Mutation rounds on a minibinder against a TetR family regulator

The target is a TetR family transcriptional regulator from Hungatella, possibly just one domain of it. The site is mostly helical, with aromatic and aliphatic side chains interspersed with polar and charged ones. All structures and effects described here come from computation, and none has been measured in the laboratory.

Target sequence: MPTERFNKLPEEKKKAIRDAAMEECIRVPFEKVSINKIIQNAGISRGSFYTYFEDKRDVVRYIFSDTADKLKDFWTTSVVSNGGDLWSASEELLDQAITFAQKGKTFQMLQSFVLYQDFDKLFSEVHGGNHMGEKKGNEILAALYEVTDRANFQKTDMKSFTLLVSMIMACVMESIGWYNRHMESEENIKKIFREKLEILQHGICKQ

Starting minibinder, 76 residues: SYFFEIFFIWLSVVLVPSIVDDDPEARRMADETRRLANAAAAAEGEEQERALERARRALRRFIRYVRELRERRERQ

Backbone model:
């Protein structure tokens, strides 16, 4: 994880570093990712880089942590804006996910990583190291649980809610896969996703 | 909670290039990896740890197979 010194940087500066790191991770396989290229494109010194991050893996942990925070903020804001309606918010999440698949640097970086020879080790280090993945997952679930209107749910325990959220995300990911592979029209993808949400809603809500 | 790791296993399967779409073994491996991730999401306690490890192993096999498939097509 990045140092407190990094966390205190202006958002503009954090964004410059994040963008430079993502572009380098897209440009070459992870083993060839160059810290020199990152600092050059971010406009920082090598000394400054090491006051922010331990190594290039630490930068990747930061990018995934930032992605988790953005997912949490977007989805929870959508639930609140829709009066606690998880279903409408999840349709908005699909729209946002398709936009990220079209234009998102994080999406492109992840595509490069899945073909990386030591991907399973990198994946484990990023999500398991310092319990980052577990912590972020708990934060997302707790935030959604707090803002979702569950009055009409048959089951309101956190375990049932976790499974529901996992199923919604699986549907979002499958839809992104269809979009990215041009297997369905965007219109049809959204229609099928809505139909899947209706099935989930009937399964969790009072009849 | 393993929610975020399970999510990224799913995401990793989804992100693999379209080369998967016309190779039946790659599709079988992708389906198996997703199935095991879903099983891990539904599992609890020590069973969840074991289910997650099965999903991780499936992901490793799948990614290795896709790399080999890509290399073969690049040689053609």
């Amino acid at each position: 994880m990045p140092t407190e010194r990094f966390n205190k940087l202006p958002e503009e500066k954090k964004k410059a570093i994040r963008d430079a790191a993502m572009e380098e991770c897209i440009r070459v396989p992870f083993e060839k990712v160059s810290i020199n290229k990152i600092i050059q494109n971010a406009g920082i010194s090598r000394g400054s880089f090491y006051t922010y991050f331990e190594d290039k893996r630490d930068v990747v942990r930061y990018i995934f942590s930032d992605t988790a925070d953005k997912l949490k903020d977007f989805w929870t804001t959508s639930v609140v804006s829709n009066g606690g309606d998880l279903w409408s918010a999840s349709e908005e999440l699909l729209d946002q996910a398709i936009t990220f698949a079209q234009k998102g640097k994080t999406f492109q970086m992840l595509q490069s990583f899945v073909l990386y020879q030591d991907f399973d080790k990198l994946f484990s280090e990023v999500h398991g190291g310092n319990h980052m993945g577990e912590k972020k997952g708990n934060e997302i679930l707790a935030a959604l649980y707090e803002v979702t209107d569950r009055a009409n749910f048959q089951k309101t325990d956190m375990k049932s809610f976790t499974l529901l959220v996992s199923m919604i995300m699986a549907c979002v990911m499958e839809s992104i896969g269809w979009y990215n592979r041009h297997m369905e029209s965007e219109e049809n993808i959204k229609k099928i996703f809505r139909e899947k949400l209706e099935i989930l809603q009937h399964g969790i809500c009072k009849q | 909670s393993y929610f975020f790791e399970i999510f990224f296993i799913w995401l990793s399967v989804v992100l693999v290039p379209s080369i998967v779409d016309d190779d039946p073994e790659a599709r079988r491996m992708a389906d198996e990896t997703r199935r095991l991730a879903n099983a891990a999401a539904a599992a609890e306690g020590e069973e969840q740890e074991r289910a997650l490890e099965r999903a991780r192993r499936a992901l490793r096999r799948f990614i290795r197979y896709v790399r080999e498939l890509r290399e073969r097509r690049e040689r053609q």

The starting binder meets the site mainly through helix 1, with further contacts from helix 3. Each round mutates the binder and compares it with the baseline, the best design so far. Only mutations that improve on the baseline are carried forward.

Round 1. L11Y puts a tyrosine on helix 1 where leucine rests against target L110 and M173. The variant is a poorer predicted binder and is dropped. It cannot be placed reliably on the target, so one can only infer that the larger ring or its hydroxyl suits this hydrophobic spot badly.

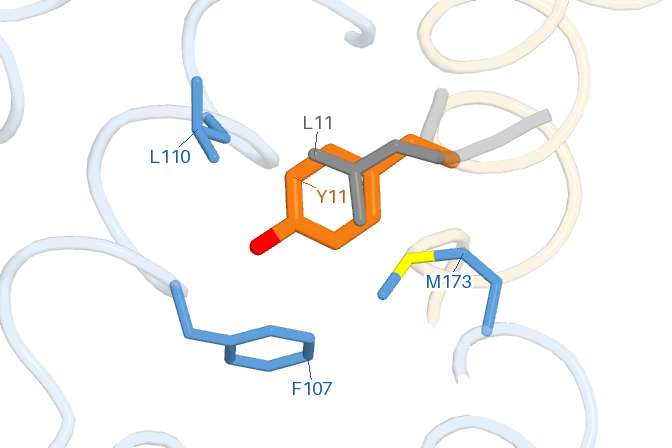
L11Y beside target F107, L110 and M173, with the old side chain gray, the new one orange and target residues blue. Here and below, any dashes link polar atoms that lie close in one sampled model; the text goes by what most predictions agree on, which may be fewer bonds.

Round 2. F4W/R60H changes F4 on helix 1, which touches target A68, H127, G133, K136 and I140, and R60 on helix 3, which forms a salt bridge with target D120. The pair is predicted to be tolerated, without gain, so the baseline stands. W4 trades H127 for target L71, and H60 hydrogen bonds to D120. Each replacement seems to do much the same job as the original.

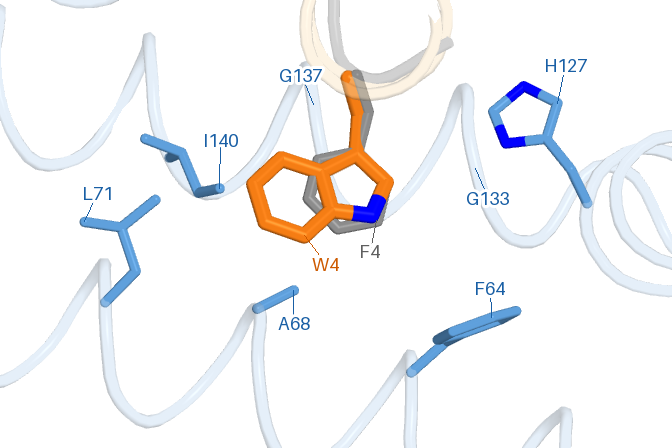
F4W among target F64, A68, L71, H127, G133, G137 and I140.

Round 3. W10L/V16E alters helix 1, where W10 lies against target A170, M173 and E174, and the backbone of V16 hydrogen bonds to target R181. The combination is predicted to destabilize the complex severely and is discarded. No dependable binding arrangement emerges. A new charge near a hydrophobic surface may be costly, but the effects of the two mutations cannot be separated.

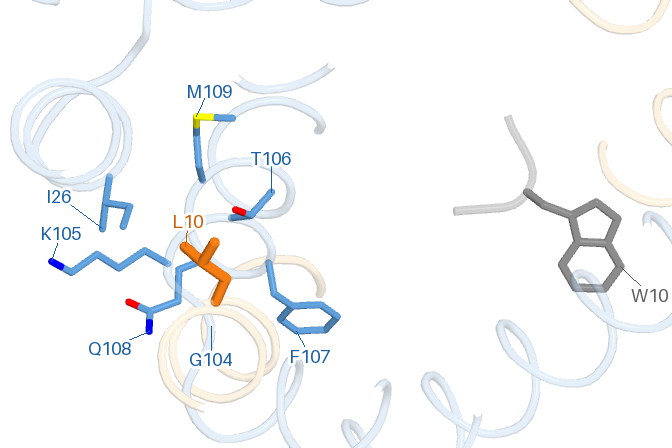
W10L, with the variant overlaid on the baseline's pose, and target I26 and G104 through M109.

Round 4. I63D places an acid on helix 3 where isoleucine contacts target V114. This is predicted to be highly damaging, and I63 stays. The variant has no trustworthy placement, plausibly because aspartate removes a hydrophobic contact and must shed water to sit there.

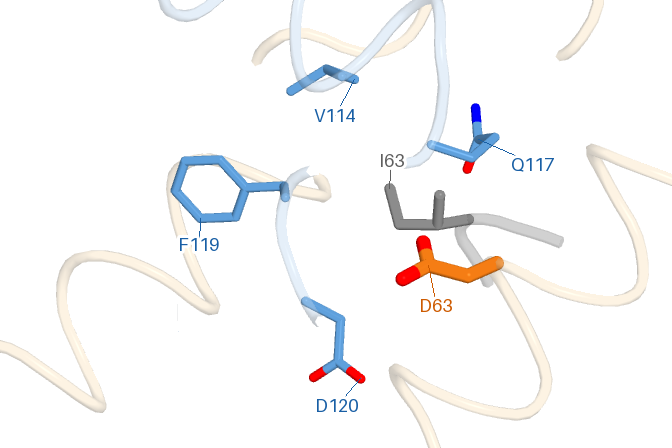
I63D near target V114, Q117, F119 and D120.

Round 5. F8W enlarges a helix 1 ring that meets target L110, F123 and H127. Predicted binding is about the same, and the baseline keeps F8. The tryptophan retains L110 and F123 and exchanges H127 for target F64, suggesting that this patch has room for either aromatic.

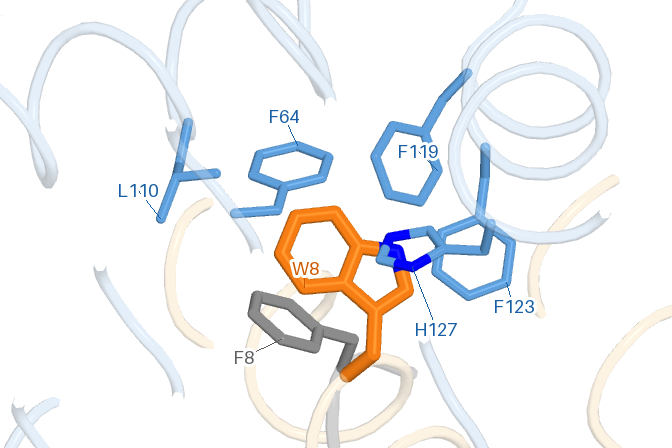
F8W with target F64, L110, F119, F123 and H127.

Round 6. F4A removes the helix 1 ring lying among target A68, H127, G133, K136 and I140. The mutation is predicted to diminish binding and is not kept. The binder's position becomes uncertain. A methyl group probably leaves empty the space that phenylalanine or tryptophan fills.

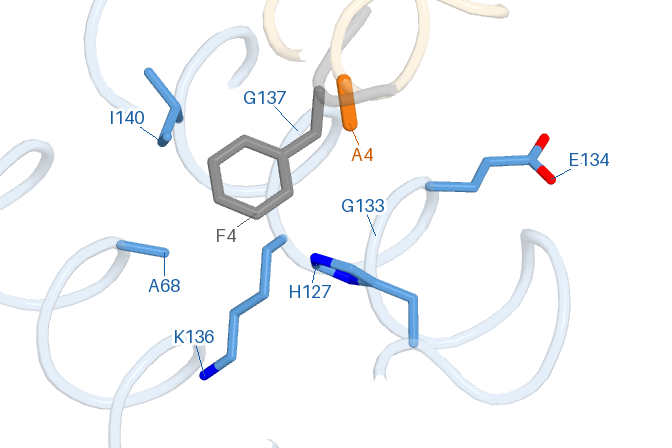
F4A with target A68, H127, G133, E134, K136, G137 and I140.

Round 7. W10Q substitutes a polar amide for the helix 1 indole that contacts target A170, M173 and E174. The result is a far better predicted binder and becomes the baseline. Q10 touches only M173, but its neighbors shift: the backbone of binder V14 gains a hydrogen bond to target N180, and binder V16 reaches target V114 and L115. Some packing is lost, including that of binder L11 with target L110. A slimmer, flexible side chain may let the helix settle more favorably.

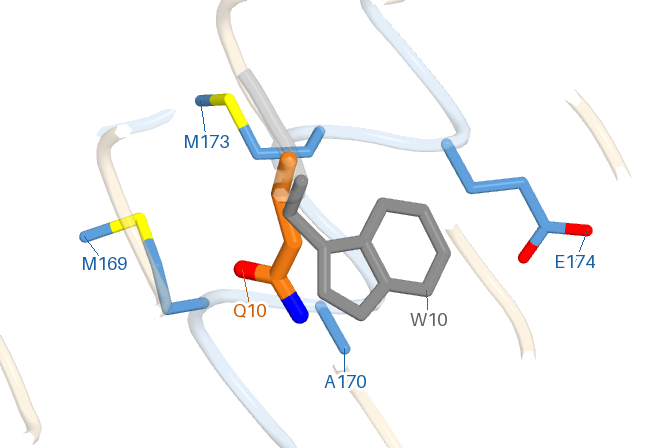
W10Q beside target M169, A170, M173 and E174.

Round 8. L11F/I19V changes helix 1 at L11, now resting on target M173, and I19, which only grazes target L115. Together they are predicted to diminish binding sharply, and neither is retained. F11 adds target F100, F107 and L110, V19 has no lasting contact, and binder V14 loses its hydrogen bond to target N180. As with tyrosine in round 1, a ring here may displace the helix, although this round does not isolate it.

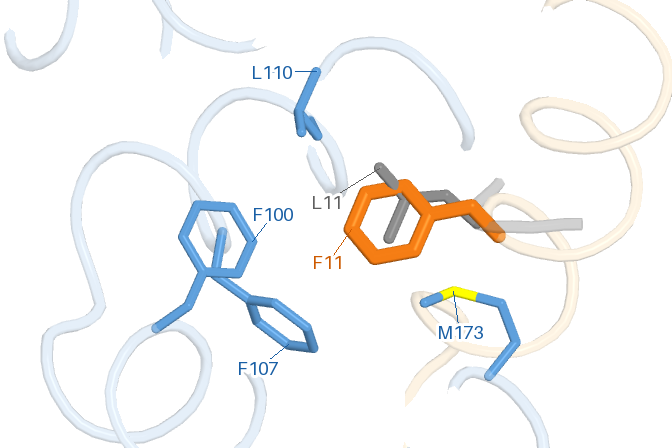
L11F among target F100, F107, L110 and M173.

Round 9. R60S shortens the helix 3 arginine, which in this baseline simply leans against target D120. The variant is a much poorer predicted binder and is set aside. S60 hydrogen bonds to D120, while distant contacts change, with binder F3 leaving target G137 and binder E5 leaving target F123. The whole binder may shift, but the contacts do not explain so large a loss.

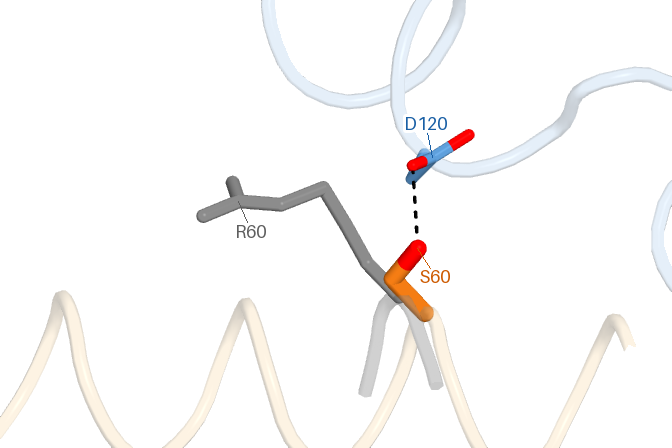
R60S opposite target D120.

Round 10. P17A/R60S pairs the same serine, in place of the arginine touching target D120, with removal of a helix 1 proline that contacts target N180 and R181. The pair is predicted to boost binding, and both join W10Q in the baseline. A17 makes no steady contact, and S60 again hydrogen bonds to D120. Binder Y2, F4 and E5 gain target H127, V126 and G133, respectively, while the hydrogen bond from binder V14 to target N180 disappears. Only P17A separates this variant from round 9, so it accounts for the reversal when S60 is present. Alanine restores a backbone amide hydrogen and may relax the helix into a better fit.

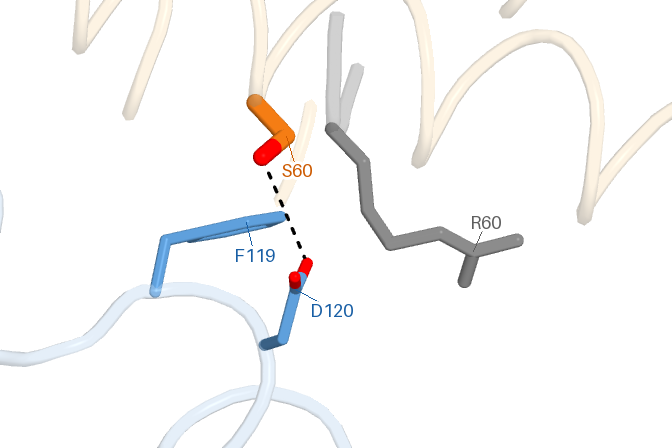
R60S with target F119 and D120.

Round 11. F4L/F8I makes two helix 1 aromatics aliphatic. F4 touches target F64, A68, V126, G133 and K136, while F8 touches target F64, F119, F123 and V126. The change is predicted to be neutral and is not adopted. L4 gives up F64 and V126, whereas I8 keeps the same partners. Hydrophobic bulk appears to matter more here than aromaticity.

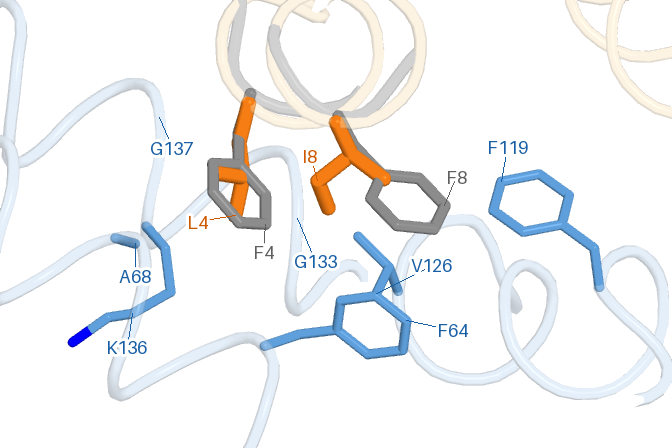
F4L/F8I among target F64, A68, F119, V126, G133, K136 and G137.

Round 12. R27Q/R34F replaces two helix 2 arginines close to the like charge of target R181, with R27 also touching target M183. The variant is neither a better nor a poorer predicted binder, so the baseline holds. Q27 hydrogen bonds to R181, and F34 meets target M173. Any benefit may be offset on helix 3, where binder E49 and L52 lose target H127 and binder R56 loses target F119.

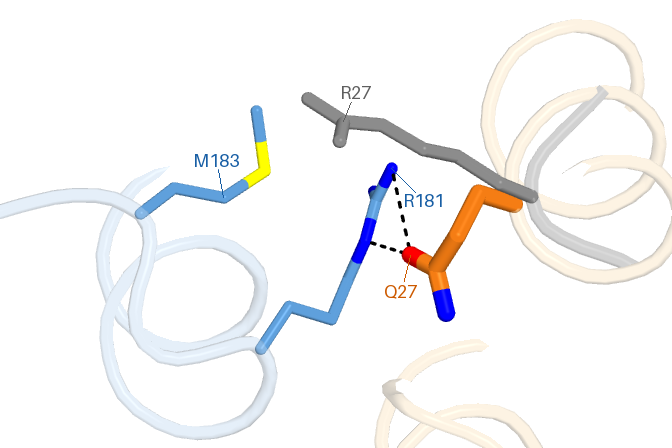
R27Q near target R181 and M183.

Round 13. F7M replaces a helix 1 ring seated against target L71, M169 and M173. It is predicted to be tolerated but offers no advantage, and F7 remains. Methionine reaches the same residues, probably because its flexible, nonpolar chain can follow the same surface.

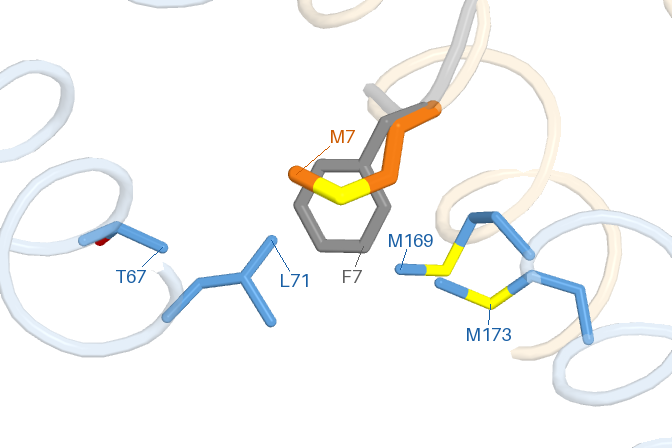
F7M with target T67, L71, M169 and M173.

Round 14. R27Q alone removes the helix 2 charge beside target R181 and M183. Predicted binding is essentially unchanged, as is the baseline. Q27 merely brushes R181, without the hydrogen bond seen in round 12. Repulsion at this position seems to cost little.

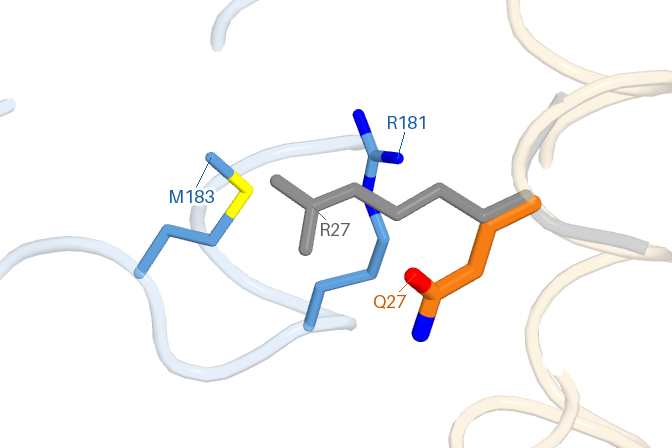
R27Q as a single mutation, with target R181 and M183.

Round 15. I19V trims a helix 1 side chain that now contacts target Q111 and L115. It is predicted neither to stabilize nor to destabilize the complex, and is left out. V19 keeps Q111 and loses L115, a contact that appears dispensable. This points toward L11F as the problem in round 8, though the baseline has since changed.

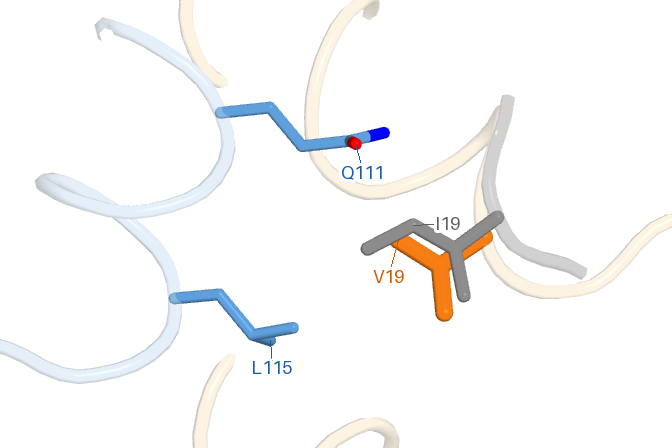
I19V beside target Q111 and L115.

The best design comes from round 10. It carries W10Q/P17A/R60S, has a confidently modelled interface, and is a far better predicted binder than the start.

Final sequence: SYFFEIFFIQLSVVLVASIVDDDPEARRMADETRRLANAAAAAEGEEQERALERARRALSRFIRYVRELRERRERQ

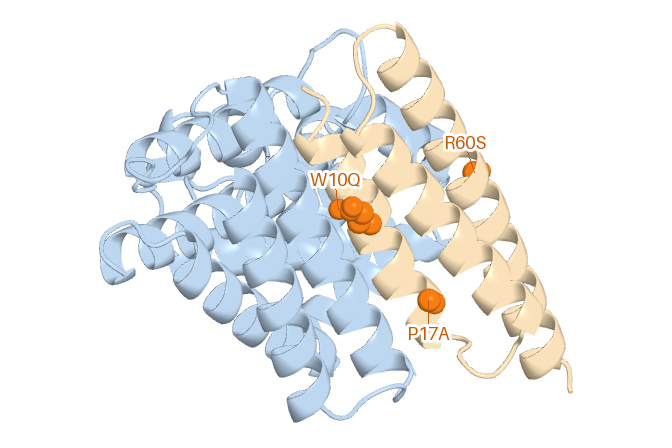
The final complex, with the target pale blue, the binder pale orange and the side chains changed by W10Q/P17A/R60S as orange spheres.

For this target, the predictions favor a hydrophobic face on binder helix 1, built from F3, F4, F7, F8, L11 and L15. Positions 4, 7 and 8 accept sizable aromatic or aliphatic side chains, while position 11 fares best with leucine among those tried. F3 and L15 are well packed but untested. Glutamine is favored over tryptophan at position 10, and alanine over proline at 17, at least alongside S60.

On binder helix 3, the favored design sets hydrophobic I63 against target L115 and F119, with binder R56 and S60 as polar partners for target D120. Removing positive charge from helix 2 brings no predicted gain. The predictions argue against alanine at 4, aromatic rings at 11, aspartate at 63, the W10L/V16E pair, and serine at 60 while proline remains at 17.